Designing a nanobody against a DUF3263 protein

A glutamate on one of the target's helices stands out at this site, ringed in the starting model by hydroxyl groups from the nanobody. The target is a DUF3263 domain-containing protein from Corynebacterium nuruki. Every structure here is a model, and each effect on binding is a computed judgement of the modelled interface, not a measurement.

Target sequence: MVDLTDRERAMLEFEHAWWHTEGAKEEEIRRRFGVEPVRYFQQLNRLIERPEAAAADPVLVRTLLARRDDA

Starting nanobody: QVQLQESGGGLVQAGGSLRLSCAASGRGFSRYSMGWFRKAPGKEREFVAAIMSSSGRIYYADSVKGRFAFSRDNAKNTVYLQMNSLKPEDTAVYYCVALRFASGPGYYVISKEYWGQGTQVTVSS

Numbering runs sequentially along each chain, without an antibody scheme. The glutamate is the target's Glu26, hydrogen bonded to Ser54, Ser55 and Tyr59 in the binder's CDR2 loop. The binder's CDR3 lies against target Phe41, Asn45, Arg67 and Arg68, while its framework meets target Val38 and Arg39. Each trial alters the parent sequence, meaning the best design so far, and is compared with it.

Trial 1 makes the change R57T in CDR2, which is predicted to be neutral. Arg57 forms a salt bridge with target Glu27 and a hydrogen bond to the backbone of target Gly23. The short threonine loses both and only grazes target Glu26, so the arginine's contacts seem dispensable here. The parent sequence stays.

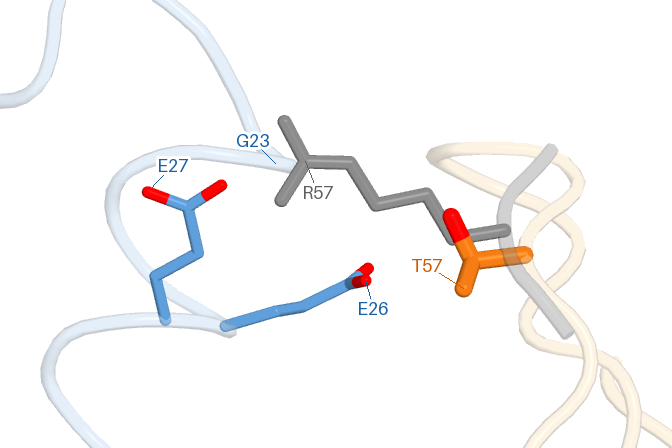
R57T near target Gly23, Glu26 and Glu27, with the old side chain gray, the new one orange and target residues blue. These views use one predicted model apiece and draw its polar contacts as dashes; the description keeps to bonds found in a majority of the models.

In trial 2, S111W in CDR3 is predicted to be strongly beneficial. Ser111 hardly reaches the target, whereas tryptophan rests against target Arg68 and Ala71 and hydrogen bonds to the Arg68 backbone. Binder Leu99, Tyr107 and Ile110 also gain contacts, so the benefit may come partly from a better-seated loop. This variant becomes the parent sequence.

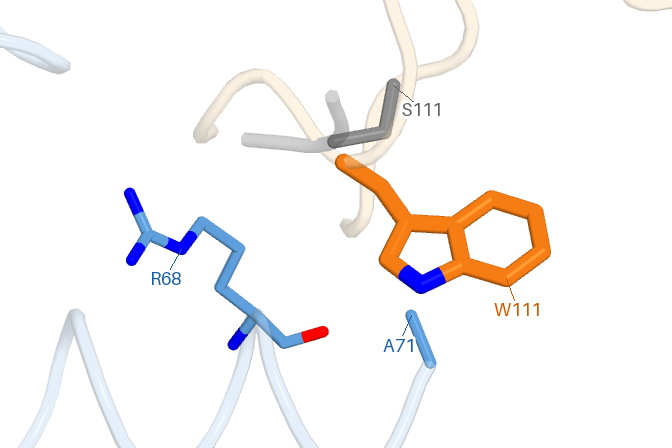
S111W beside target Arg68 and Ala71.

Trial 3 pairs R57K in CDR2 with Y108K in CDR3, and the prediction is beneficial. Lys57 keeps the salt bridge to target Glu27 but lets go of Gly23. Lys108 lies against target Phe41, as the tyrosine did, and adds a salt bridge to target Glu22. That charge pairing plausibly helps, although neither change is tested alone. Binder Trp111 loses its hold on target Arg68. Both lysines are carried forward.

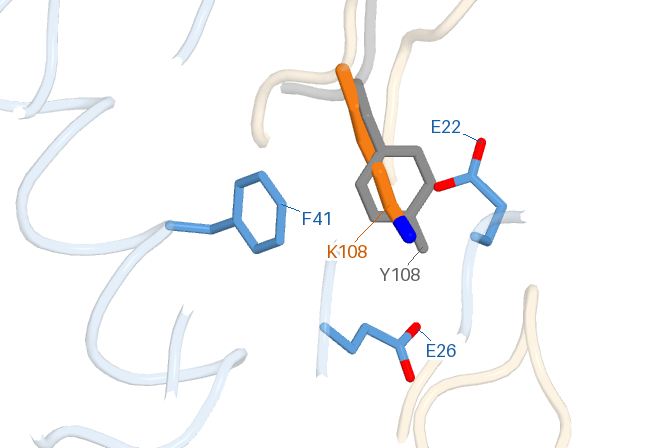
Y108K with target Glu22, Glu26 and Phe41.

Trial 4 combines S54N in CDR2 with I110R in CDR3 and is predicted to be strongly deleterious. In the parent sequence, Ser54 hydrogen bonds to target Glu26, and Ile110 sits against target Phe41, Gln42 and Asn45. The variant cannot be placed reliably on the target. Either a disturbed hydrogen bond or a charge in place of a hydrophobic contact could be responsible.

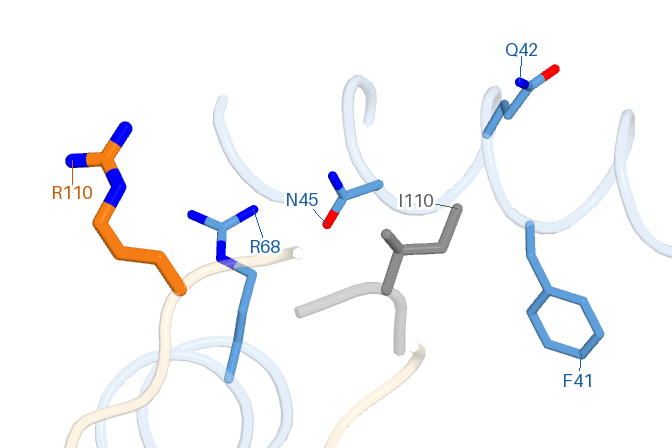
I110R overlaid on the earlier design's pose, near target Phe41, Gln42, Asn45 and Arg68.

For trial 5, V109I in CDR3, the prediction is strongly deleterious. Val109 lies against target Arg68. Isoleucine adds just one carbon, yet the model finds no dependable binding arrangement, which suggests little room to spare.

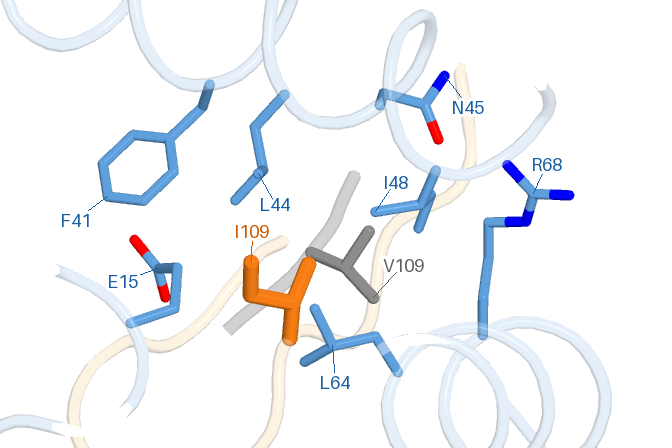
V109I among target Phe41, Asn45, Leu64 and Arg68.

Trial 6 introduces S55H in CDR2 and I110Y in CDR3, together predicted to be highly deleterious. Rings replace both a small hydrogen-bond partner of target Glu26 and the aliphatic contact with target Phe41. The resulting complex is uncertain, and crowding at either position is a possible cause.

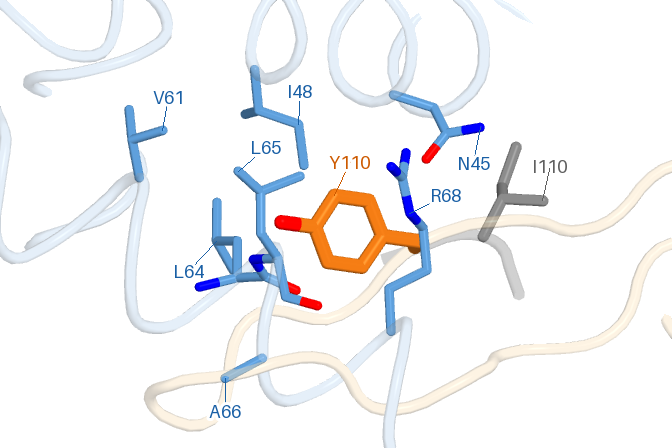
I110Y overlaid on the earlier design's pose, near target Asn45, Ile48, Leu64 and Arg68.

Y107N and E113Y, both in CDR3, make up trial 7, with a strongly deleterious predicted effect. Tyr107 covers target Leu60, Thr63, Leu64 and Arg67, and Glu113 hydrogen bonds to target Gln42. No trustworthy complex emerges. A small polar asparagine would cover those leucines poorly, though the change at 113 may also contribute.

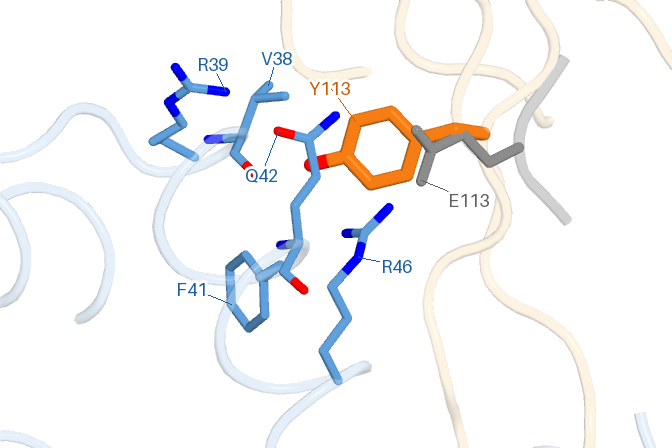
E113Y overlaid on the earlier design's pose, near target Arg39, Gln42 and Arg46.

Trial 8, V109T in CDR3, is predicted to be strongly deleterious. Threonine keeps valine's contact with target Arg68, meets Leu64 and hydrogen bonds to Asn45. These contacts do not explain the loss. Taken with the isoleucine result, it suggests that both valine's size and its nonpolar character matter.

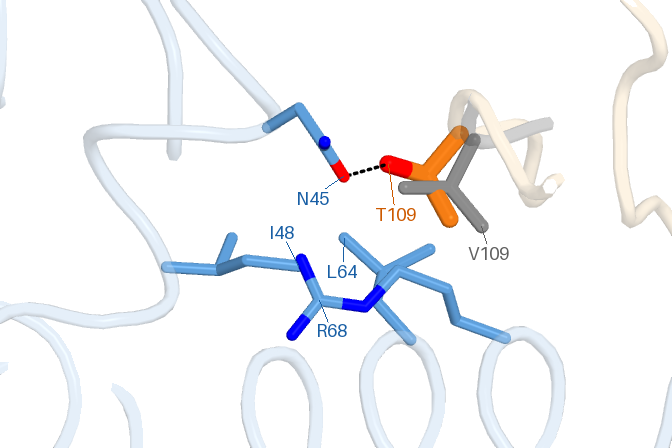
V109T with target Asn45, Ile48, Leu64 and Arg68.

In trial 9, the CDR3 changes A102V and S103F are predicted to be very deleterious. Valine extends alanine's contact with target Arg67 to Arg68. Ser103 only brushes Arg67, and phenylalanine finds no consistent partner. An exposed ring or a strained loop might be costly, but the contacts leave the cause open.

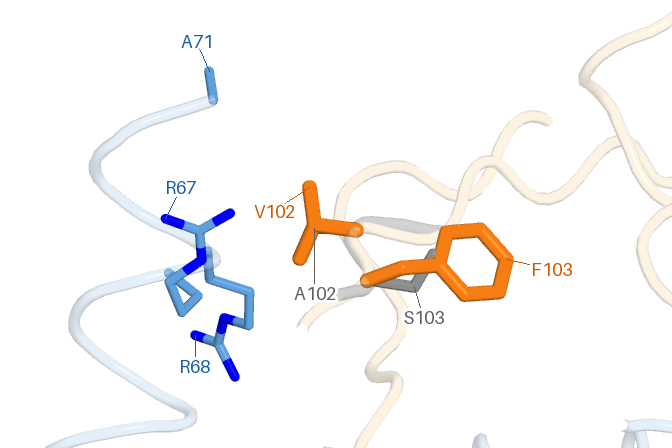
A102V and S103F near target Arg67, Arg68 and Ala71.

Trial 10 applies S103Q, V109F and E113S in CDR3, a combination predicted to be strongly deleterious. It enlarges the residues beside target Arg67 and Arg68 and shortens the partner of target Gln42, and the binder's placement becomes unreliable. Phenylalanine overfilling position 109 would fit the earlier results, but is not isolated here.

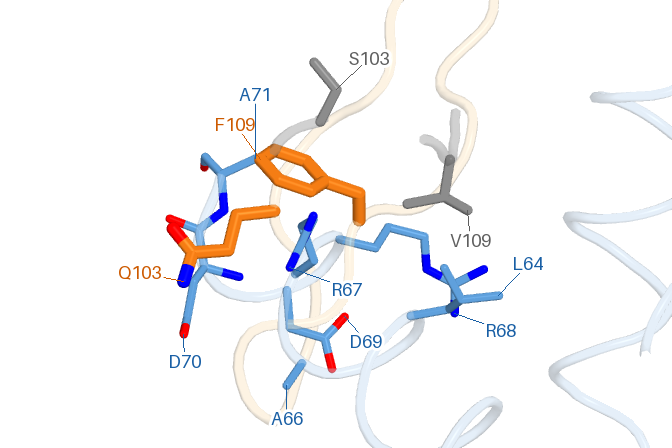
V109F and S103Q overlaid on the earlier design's pose, near target Leu64, Arg67 and Arg68.

Trial 11 joins A50I in CDR2 to S103Y and G106W in CDR3, and a large deleterious effect is predicted. Ile50 meets target Val38 more fully than alanine does, but binder Met52 loses target Pro37. Like the small residues they replace, the new rings only skim the target, Tyr103 at Glu22 and Trp106 at Glu15. Their bulk buys little contact and may distort the loop.

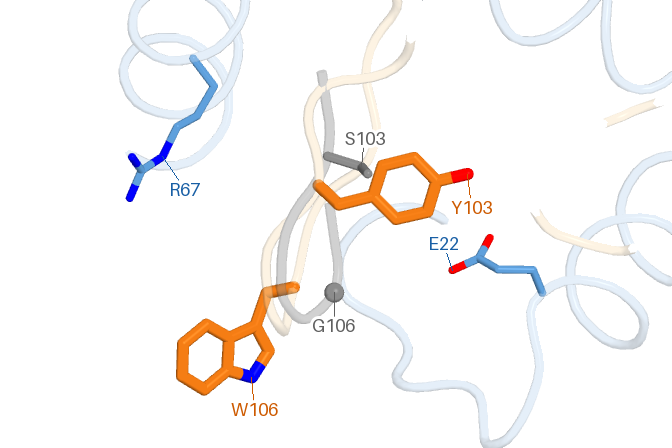
G106W and S103Y with target Glu22 and Arg67.

Y59E in CDR2, trial 12, is predicted to be strongly deleterious. Tyr59 hydrogen bonds to target Glu26 and lays its ring against Glu26, Arg30 and Pro37. Glutamate removes the ring and brings negative charge to an acidic patch, and no credible complex results.

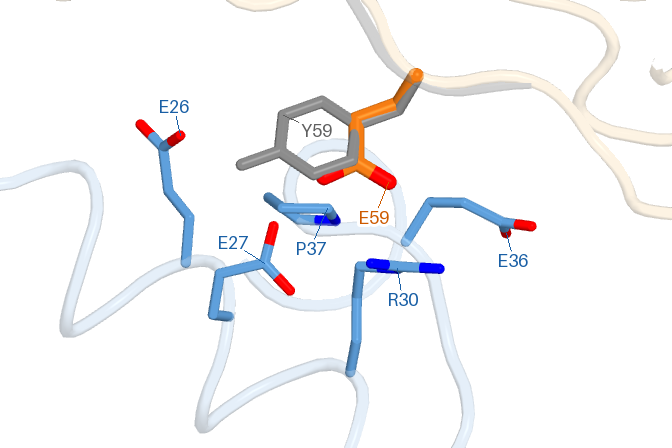
Y59E overlaid on the earlier design's pose, near target Glu26, Arg30 and Pro37.

Trial 13 tests Y59N, for which the prediction is also strongly deleterious. The binder again has no dependable placement. Since asparagine is uncharged, repulsion cannot explain both results. More likely, the site needs tyrosine's ring and the reach of its hydroxyl to target Glu26.

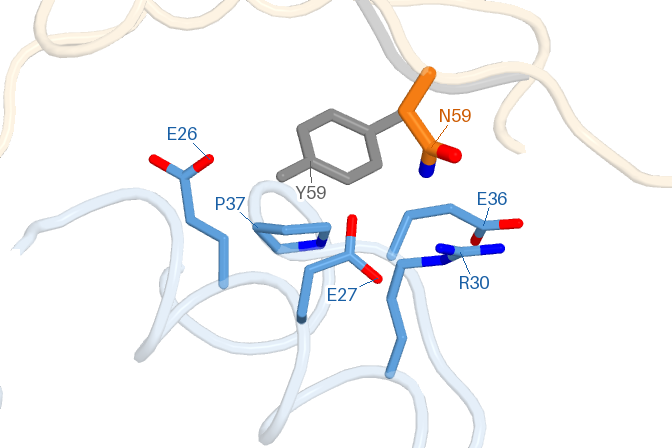
Y59N overlaid on the earlier design's pose, near target Glu26, Arg30 and Pro37.

Trial 14 brings together A50K and S54V in CDR2 and is predicted to be highly deleterious. Lysine puts a long, charged chain where alanine just reaches the hydrophobic target Val38, and valine lacks the hydroxyl that serine offers target Glu26. Either could account for the uncertain complex.

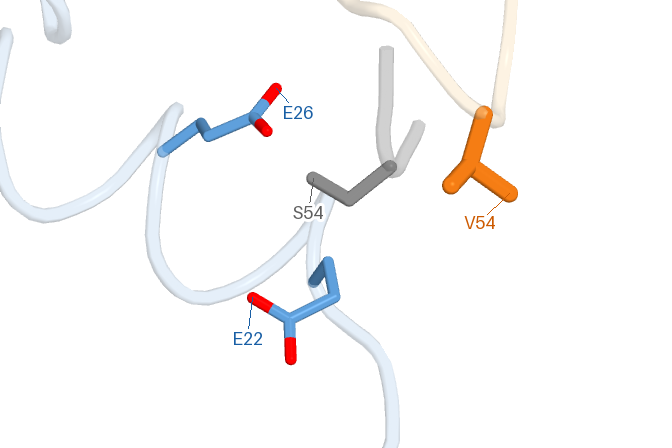
S54V overlaid on the earlier design's pose, beside target Glu22 and Glu26.

Trial 15 makes K57R in CDR2 with P105G and W111S in CDR3, and the set is predicted to be beneficial. Arg57 regains target Gly23 while keeping the Glu27 salt bridge. Gly105, like the proline, only brushes target Arg67, but may let the loop relax. Ser111 touches target Arg68, whereas the tryptophan had retained only Ala71, so its earlier advantage may depend on the surrounding sequence. Credit cannot be divided among the changes, and all enter the parent sequence.

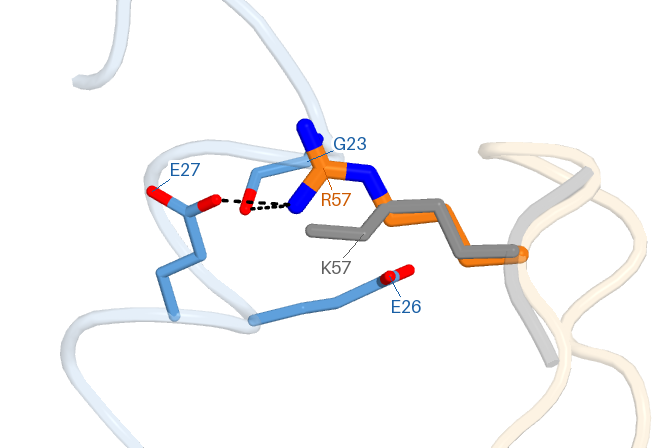
K57R with target Gly23, Glu26 and Glu27.

In trial 16, I110V in CDR3 is predicted to be deleterious. Valine still meets target Phe41 but trades Gln42 for Asn45, and the binder's framework Phe47 loses target Arg39. The shorter side chain probably fills this space less well.

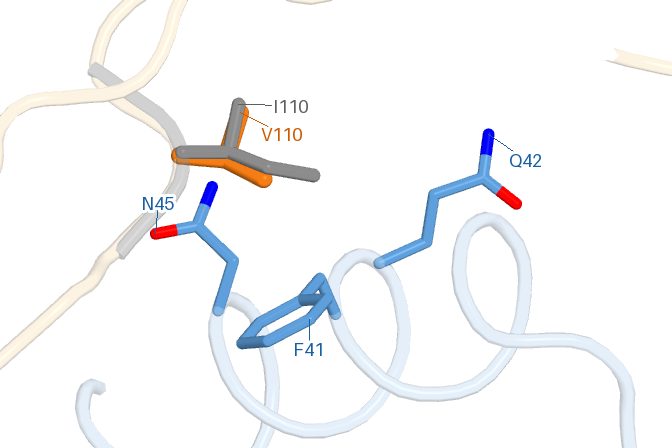
I110V against target Phe41, Gln42 and Asn45.

Trial 17 combines S54H and R57K in CDR2 with L99D in CDR3, for a strongly deleterious prediction. The model cannot settle the binder on the target. Lys57 appeared in an earlier parent sequence, so the likelier causes are histidine displacing the serine at target Glu26, or aspartate replacing leucine against the nonpolar target Val38.

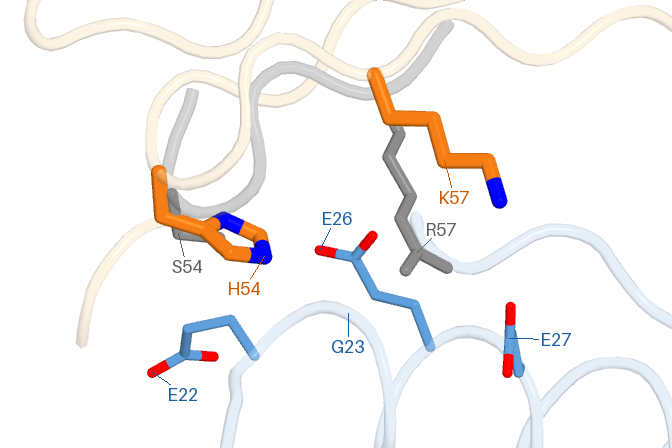
S54H and R57K overlaid on the earlier design's pose, near target Glu22, Gly23, Glu26 and Glu27.

The best design is that of trial 15, predicted to bind far better than the start and modelled with a confident interface. Positions 57 and 111 have reverted, leaving only P105G and Y108K.

Final nanobody: QVQLQESGGGLVQAGGSLRLSCAASGRGFSRYSMGWFRKAPGKEREFVAAIMSSSGRIYYADSVKGRFAFSRDNAKNTVYLQMNSLKPEDTAVYYCVALRFASGGGYKVISKEYWGQGTQVTVSS

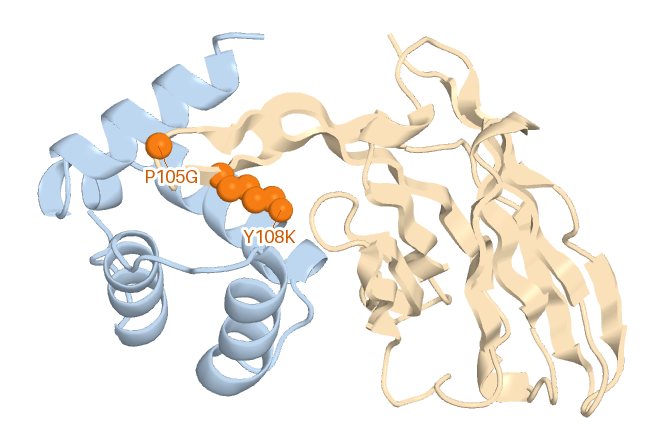
The final complex, with the target pale blue, the binder pale orange and side chains that differ from the start as orange spheres.

Against the target's acidic patch, the predictions favor hydroxyl groups around Glu26: tyrosine at binder position 59 and, on evidence from combined changes only, serines at 54 and 55. They also favor designs with lysine at 108, pairing with target Glu22. Arginine at 57 suits target Glu27 but appears replaceable.

Across the neighboring helices, the predictions favor closely fitted hydrophobic side chains: the binder's Val109 at target Leu64 and Arg68, and Ile110 at target Phe41. Less directly, they support binder Leu99 at target Val38 and Tyr107 over the target's leucines. Position 111 can take tryptophan or serine, depending on context. They disfavor losing the ring at 59, even modest changes of size or polarity at 109, shortening 110, and combinations that add bulk at 50, 102, 103 or 106.